User: How does a small helical protein hold on to a site made of exposed aromatic and aliphatic side chains, bordered by polar and acidic ones? The target is a tail fiber protein, and the binder has 94 residues.

Target sequence: MTHLFKTEHFTILEVTDPVATKDGMINLTVTFEGLGKFPFTASQDDTEIHGLWLHGEALRGTFGPVAEYERPLPTLQDLQEELDKILPDVYLGLATSEEVELAKLLRIQIKAMTA

Starting binder: GALIKLRILLILFKSQAKNPYVMQALVERLRETVGEILKEKGSSLSDEDFEEEFEELERLAKKPSKKAAKKMKKIQKRILRKAGLAEFAKYLDQ

Predicted complex (target, then binder):
């Protein structure tokens, strides 16, 4: 039978469903010979060779495309902070047209969240 | 067999402290695997003999931290000693 990766201690038969985390890690479903399917979080900082291998191969696309981390919706504070970054330029007439449009959209969204 | 499962699970505990879901799954599978081993050995020990240890492991797995990992390692070694599996403690050490 073929295997994807083997160490002294165990054998990996299959890896599926790679999903990025917000912290730069990758969640996977790993099939270990003898254990079966099990969740695993791969990171660049893993102390084990199998973890480093899983992370590197996932980034290369070996297990298919890595699904994007689903970013939580911005909070009211997040939106206000972003708006505050561009308002000085808007006040001074230095903002680009893109920045002016962003300010409008942020303000509309803030008003919707506070109504 | 169950001993192979045990070895794999213990190795995974070292690297998977970052994800409470993975840690909780590890504790659940460890409980099952120890039970399998005890039954296969014909041991007089039962789930009740380890209930306190596994309840504490489950609690610690919900909020992973460096401190929780140290406590879990001590509890896991105690479980292994009670089950006659002390030679497997090496898979928890660096």
């Amino acid at each position: 039978m073929t295997h994807l990766f083997k160490t002294e201690h165990f054998t990996i038969l299959e890896v599926t469903d790679p999903v990025a985390t917000k912290d730069g890690m990758i969640n996977l479903t790993v099939t270990f010979e003898g254990l079966g399917k099990f969740p695993f979080t791969a990171s660049q900082d893993d102390t084990e060779i199998h973890g480093l291998w899983l992370h590197g191969e996932a980034l290369r696309g070996t297990f298919g495309p890595v699904a994007e981390y689903e970013r939580p919706l911005p909070t009211l504070q997040d939106l206000q902070e972003e708006l505050d970054k561009i308002l000085p330029d808007v006040y001074l007439g230095l903002a680009t047209s893109e920045e002016v449009e962003l300010a409008k959209l942020l303000r509309i969204q803030i008003k919707a969240m506070t109504a | 067999g169950a001993l192979i499962k045990l070895r794999i699970l213990l190795i995974l505990f070292k690297s998977q402290a970052k994800n409470p879901y993975v840690m909780q799954a590890l504790v659940e599978r460890l409980r099952e695997t120890v039970g399998e081993i005890l039954k296969e050995k014909g041991s007089s020990l039962s789930d009740e003999d380890f209930e306190e240890e596994f309840e504490e492991l489950e609690r610690l797995a919900k909020k992973p931290s460096k401190k929780a990992a140290k406590k879990m390692k001590k509890i896991q070694k105690r479980i292994l000693r009670k089950a006659g599996l002390a030679e497997f403690a090496k898979y928890l050490d660096q």

Reply: It has to cover the nonpolar surface while leaving polar groups with partners or water. The binder's first two helices lie across target Phe10, Phe32, Leu35, Phe38 and Phe40, with Thr41, Asp46 and Glu48 at the edge. All structures and binding effects here come from computation, not experiment.

User: Binder Gln16 touches target Phe40 and Thr41, hydrogen-bonding to the latter's backbone, and binder Ala25 touches target Phe38. What does Gln16Tyr + Ala25Ile do?

Reply: Computed binding goes down sharply, and the mutant has no reliable placement on the target. Crowding or loss of the hydrogen bond could be responsible, but the two replacements cannot be separated.

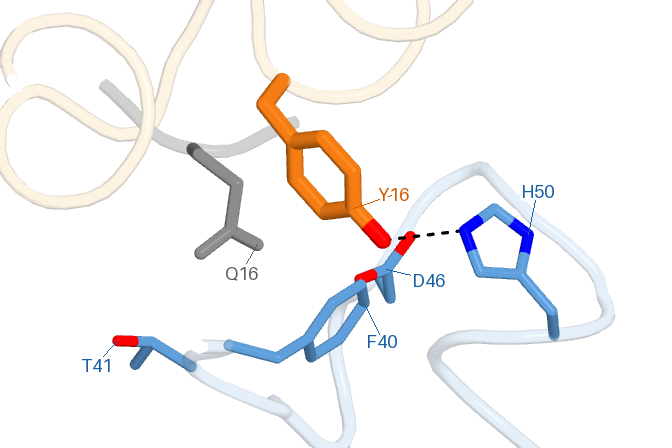
Gln16Tyr near target Phe40 and Thr41, with the old side chain gray, the new one orange and target residues blue. Only one of the repeated predictions is pictured each time, with dashes for its possible hydrogen bonds; some don't hold up in repeat predictions, and the text doesn't count them.

User: Binder Lys5 rests against target Leu35, and binder Asn19 hydrogen-bonds to target Thr41. What about Lys5Pro + Asn19Lys?

Reply: Computed binding goes up, and this mutant becomes the parent sequence. Pro5 only grazes the target. Lys19 hydrogen-bonds to the target's Thr41 backbone and forms a salt bridge with its Asp46, while binder Gln94 gains a hydrogen bond to target His9. The charge pairing is a plausible cause, though neither replacement is tested alone.

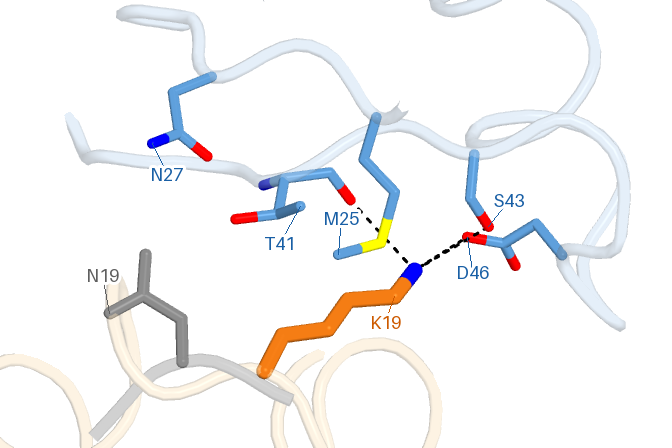
Asn19Lys with target Thr41, Ser43 and Asp46.

User: Binder Lys82, in the fourth helix, has no lasting target contact. Does Lys82Arg matter?

Reply: Computed binding holds steady, so the parent sequence stays. Arginine keeps the charge and likewise finds no partner on the target.

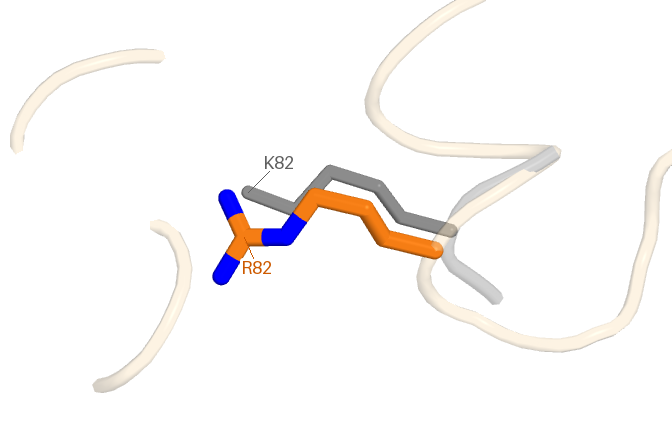
Lys82Arg, with no target residue close enough to draw.

User: In the second helix, binder Val22 meets target Phe38, Pro39 and Phe40, and binder Leu26 meets Phe38. And Val22Ile + Leu26His?

Reply: Computed binding is about the same, and neither is kept. Ile22 retains target Pro39 and Phe40, while His26 only brushes Phe38. Added nonpolar contacts from the first helix may offset that loosening and the loss of hydrogen bonds to target His9.

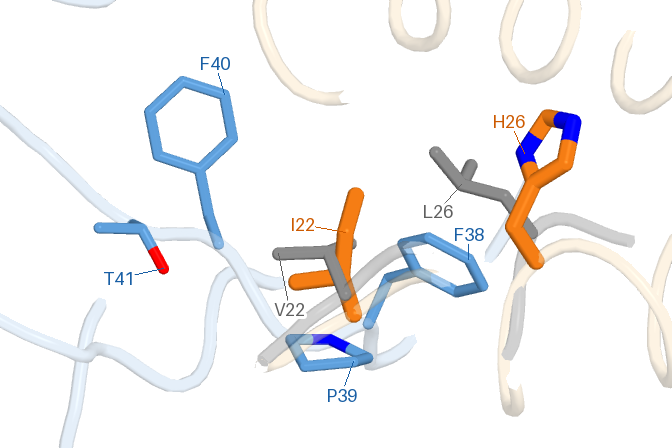
Val22Ile + Leu26His beside target Phe38, Pro39 and Phe40.

User: Binder Ile4 lies against target Gly34. How does Ile4Met fare?

Reply: There is no real change in computed binding, so Ile4 stays. Methionine meets the same glycine, which has no side chain for a longer residue to grip.

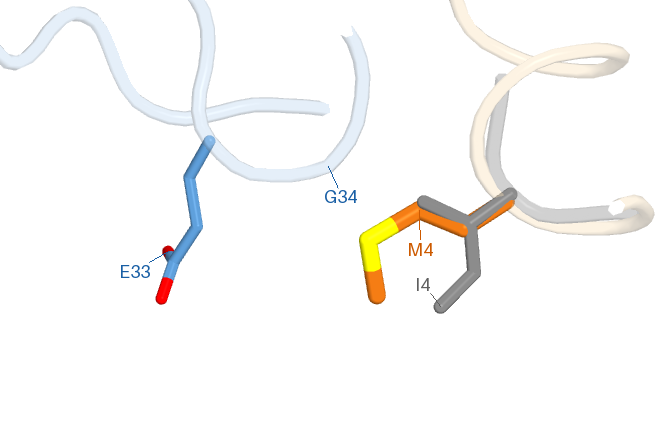
Ile4Met near target Glu33 and Gly34.

User: Binder Arg7 touches target His9 and hydrogen-bonds to its backbone, while binder Leu12 contacts target Phe32 and Phe40. What follows from Arg7Glu + Leu12Tyr?

Reply: Computed binding goes down, and the pair is dropped. Glu7 loses the hydrogen bond. Tyr12 reaches more of the target's nonpolar patch and bonds to its Pro39 backbone, but binder Ile4 and Leu9 lose contacts. The ring may be displacing its neighbours, although Glu7 could also account for the decline.

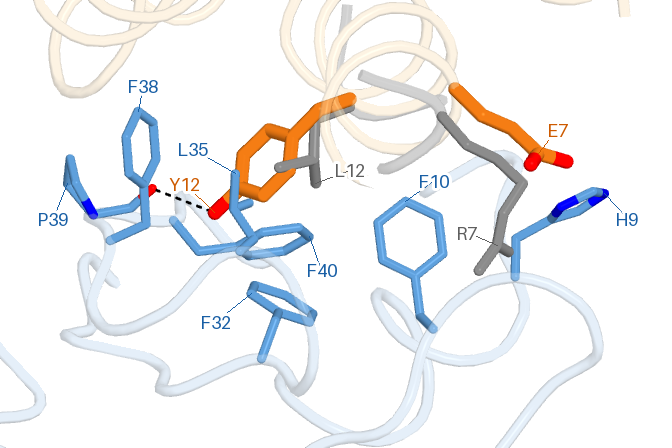
Arg7Glu + Leu12Tyr with target His9, Phe10, Phe32, Pro39 and Phe40.

User: Binder Ile8 touches target Phe10, Gly34 and Leu35. What if it changes along with Leu12, in Ile8Val + Leu12Phe?

Reply: Down goes computed binding, leaving the parent sequence in place. Phe12 adds target Phe10 and Phe38 to leucine's partners, but the shorter Val8 keeps only Phe10, and binder Ile4 leaves target Gly34. Extra bulk at 12 apparently fails to make up for a looser fit nearby.

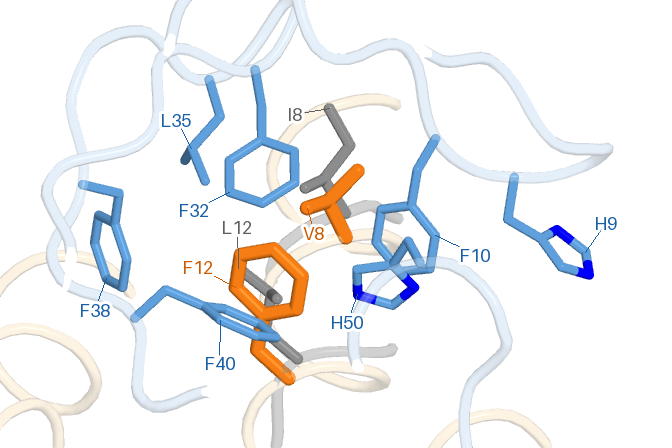
Ile8Val + Leu12Phe among target Phe10, Phe32, Leu35, Phe38 and Phe40.

User: The binder's terminal Gln94 hydrogen-bonds to target His9. What happens with Gln94Ala?

Reply: Computed binding hardly moves, and Gln94 stays. Alanine makes no lasting contact, so the bond seems worth little, perhaps because water competes easily at a chain end.

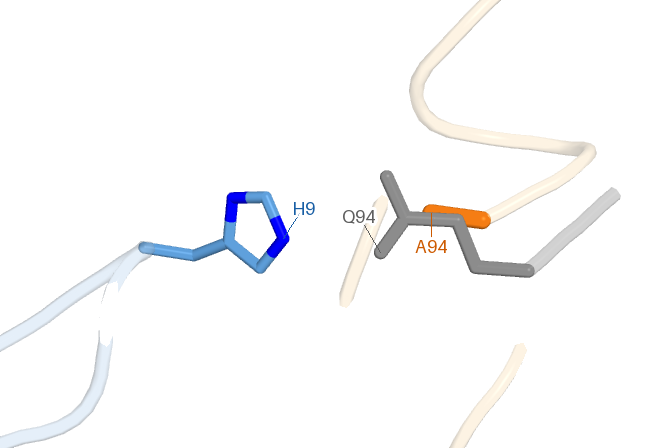
Gln94Ala near target His9.

User: Binder Pro5 skims target Gly34 and Leu35. And Pro5Ile?

Reply: This leaves computed binding level, so proline remains. Ile5 sits more firmly against both, but binder Ile4, Leu9 and Gln94 lose contacts, suggesting a trade with no net benefit.

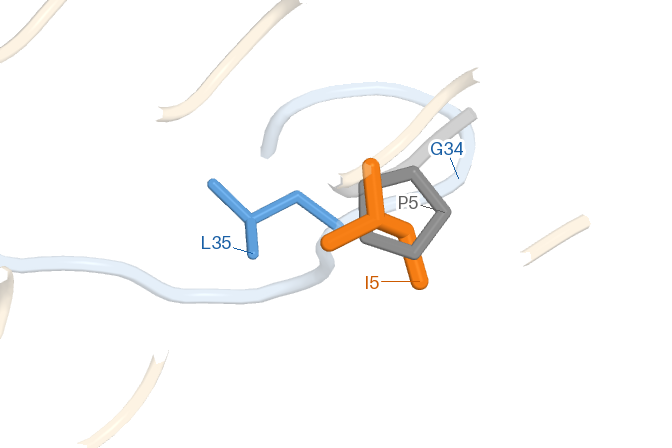
Pro5Ile beside target Gly34 and Leu35.

User: Binder Ile11, within the first helix, contacts target His9 and Phe10. What does Ile11Pro do?

Reply: Computed binding goes up, making this the new parent sequence. Pro11 keeps both partners, binder Leu12 gains target Phe10, and binder Arg7 loses its hydrogen bond. Proline usually strains a helix because it lacks a backbone NH. Here a small bend might seat Leu12 better, but the contacts do not establish that.

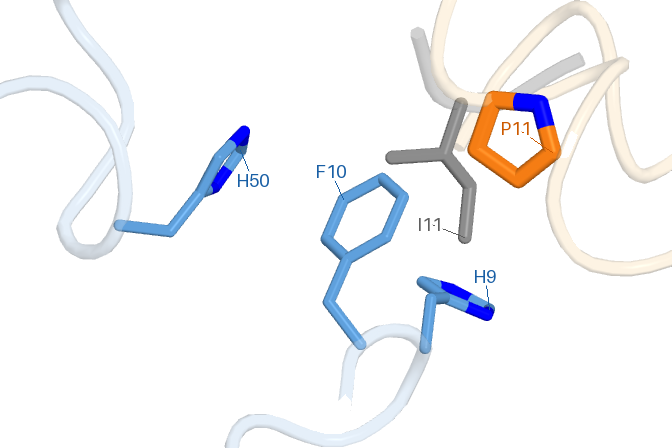
Ile11Pro with target His9 and Phe10.

User: Binder Ile4 still touches target Gly34. How does Ile4Met behave in this background?

Reply: Computed binding is essentially unchanged, and the replacement is set aside. Met4 meets target Gly34 while binder Ile8 loses it, so the longer chain appears to add nothing.

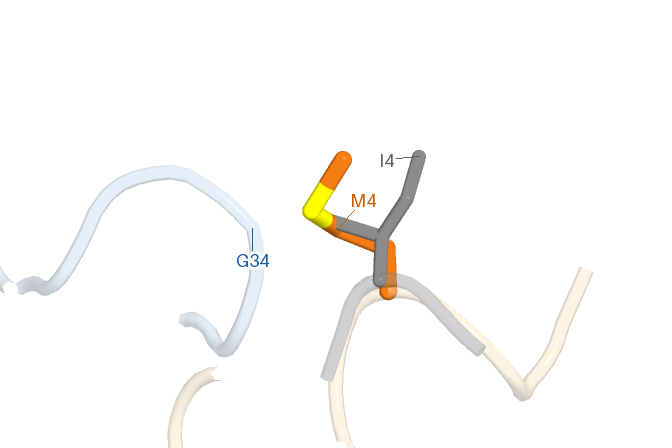
Ile4Met against target Gly34.

User: Binder Leu12 now touches target Phe10, Phe32 and Phe40. Binder Gln16 touches Phe40 and bonds to the target's Thr41 backbone. What about Leu12Glu + Gln16Asn?

Reply: Computed binding goes down steeply, with no trustworthy bound structure, and the mutant is discarded. Burying a carboxylate among phenylalanines is probably costly, and the shorter asparagine may fall short of the backbone. Either could contribute.

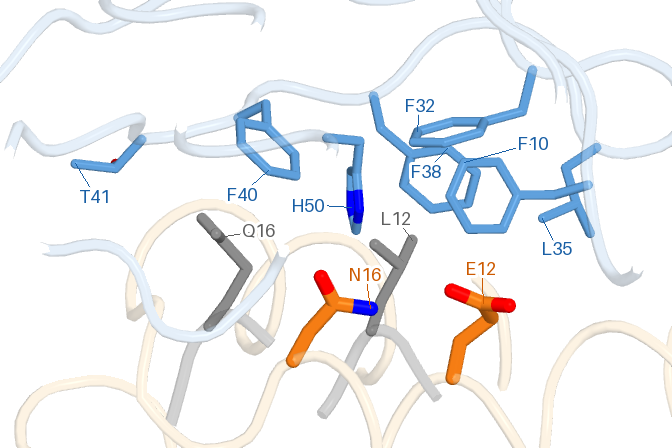
Leu12Glu + Gln16Asn near target Phe10, Phe32, Phe40 and Thr41.

User: Binder Leu26 leans on target Phe38. What is the effect of Leu26Arg?

Reply: By itself it sends computed binding far down, so Leu26 stays. No dependable complex emerges. Since histidine is tolerated here alongside Ile22, arginine's charge and length are likelier problems than the loss of leucine itself.

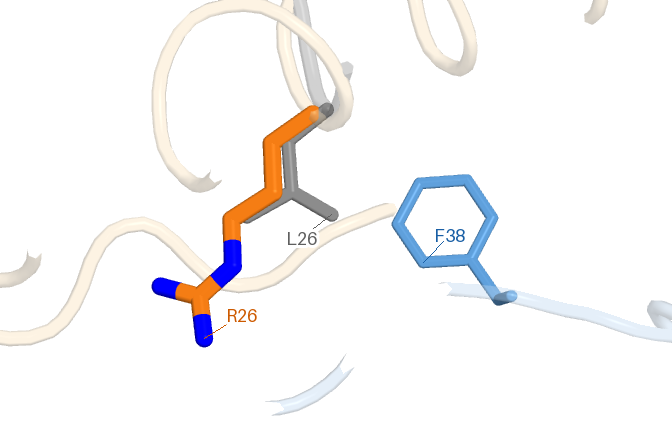
Leu26Arg beside target Phe38, with the mutant laid onto the parent sequence's pose.

User: Binder Ala25 also touches target Phe38. And Ala25Leu?

Reply: Computed binding goes up, and Leu25 joins the parent sequence. It spans target Phe38 and Pro39, probably covering surface that alanine leaves open, although binder Leu9, Pro11 and Tyr21 each give up a contact. The earlier Ile25 mutant is no clean comparison: it also carries Tyr16, and isoleucine's branch near the backbone suits helices less well.

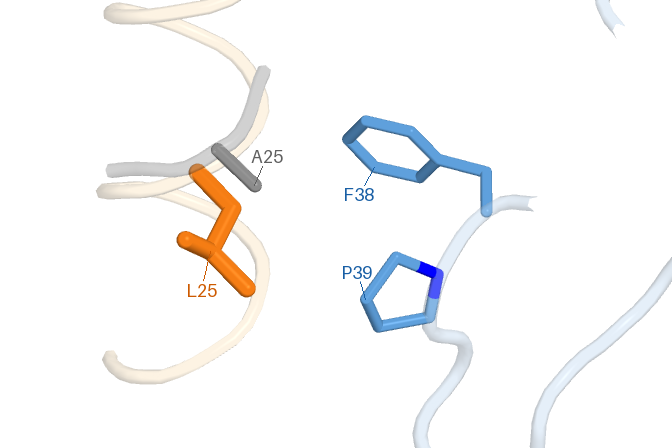
Ala25Leu with target Phe38 and Pro39.

User: With binder Gln16 still on target Phe40 and Thr41, and binder Leu26 on target Phe38, what does Gln16Met + Leu26Tyr give?

Reply: Computed binding goes down, so neither carries forward. Met16 touches target Phe38 and Phe40 but cannot make glutamine's hydrogen bond, and Tyr26 scarcely reaches Phe38. Binder Leu12, Ser15 and Leu25 also lose contacts, and gains elsewhere seem not to compensate.

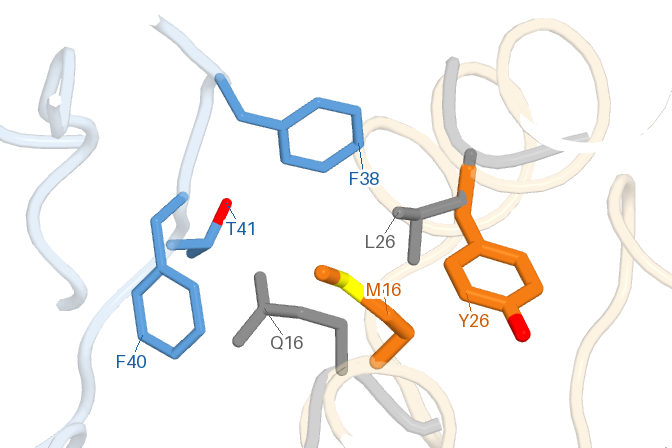
Gln16Met + Leu26Tyr near target Phe38, Phe40 and Thr41.

User: Binder Leu12 sits among target Phe10, Phe32 and Phe40, and binder Leu26 against Phe38. How about Leu12His + Leu26Arg?

Reply: The mutant's computed binding goes down a long way, its placement is uncertain, and it is dropped. Arg26 alone has a similar effect, so this says little about His12.

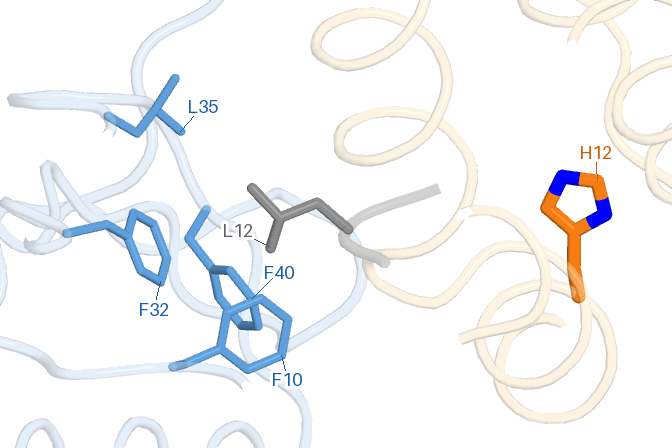
Leu12His among target Phe10, Phe32, Leu35 and Phe40, with the mutant laid onto the parent sequence's pose.

User: Binder Tyr21 touches target Asn27. What does Tyr21Phe do?

Reply: Computed binding stays about where it is, and tyrosine remains. Phe21 leaves target Asn27 and just grazes Pro39, suggesting that the hydroxyl and its contact matter little.

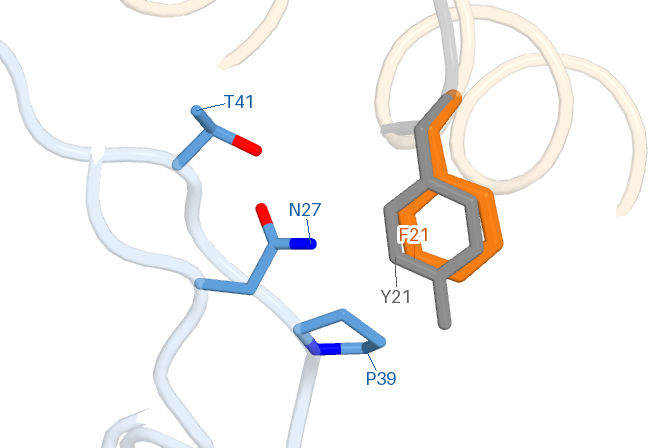
Tyr21Phe near target Asn27, Pro39 and Thr41.

User: Which design comes out best overall?

Reply: The one carrying Lys5Pro + Ile11Pro + Asn19Lys + Ala25Leu. Its computed binding is far above the starting binder's, and its interface is predicted with confidence.

Final binder: GALIPLRILLPLFKSQAKKPYVMQLLVERLRETVGEILKEKGSSLSDEDFEEEFEELERLAKKPSKKAAKKMKKIQKRILRKAGLAEFAKYLDQ

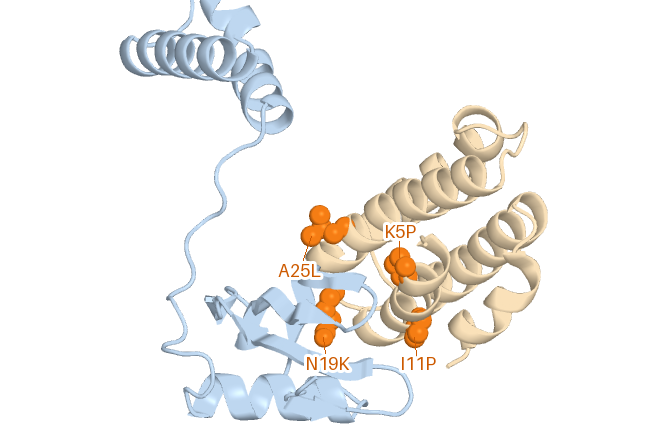
The whole final complex, with the target pale blue, the binder pale orange and side chains that differ from the start as orange spheres.

User: So what does this target want from a binder?

Reply: The predictions favor aliphatic side chains over its aromatic patch. Binder Ile8 and Leu12 cover target Phe10, Phe32, Leu35 and Phe40, while binder Val22, Leu25 and Leu26 cover the stretch from target Phe38 to Phe40. Leucine at 25 and proline at 11 each improve computed binding on their own, though the proline is no general rule for helices.

At the polar edge, they favor binder Gln16 and Lys19 as hydrogen-bond donors to the target's Thr41 backbone, with the lysine also pairing with target Asp46. Binder positions 4, 5, 21, 82 and 94 tolerate the replacements tried.

The clearest thing to avoid is arginine at binder position 26. Mutants with an aromatic or charged residue at 12, or without glutamine at 16, also lose computed binding, though each carries a second replacement. Extra contacts at one position are no sure gain, so judge each side chain by whether its neighbours keep their fit too.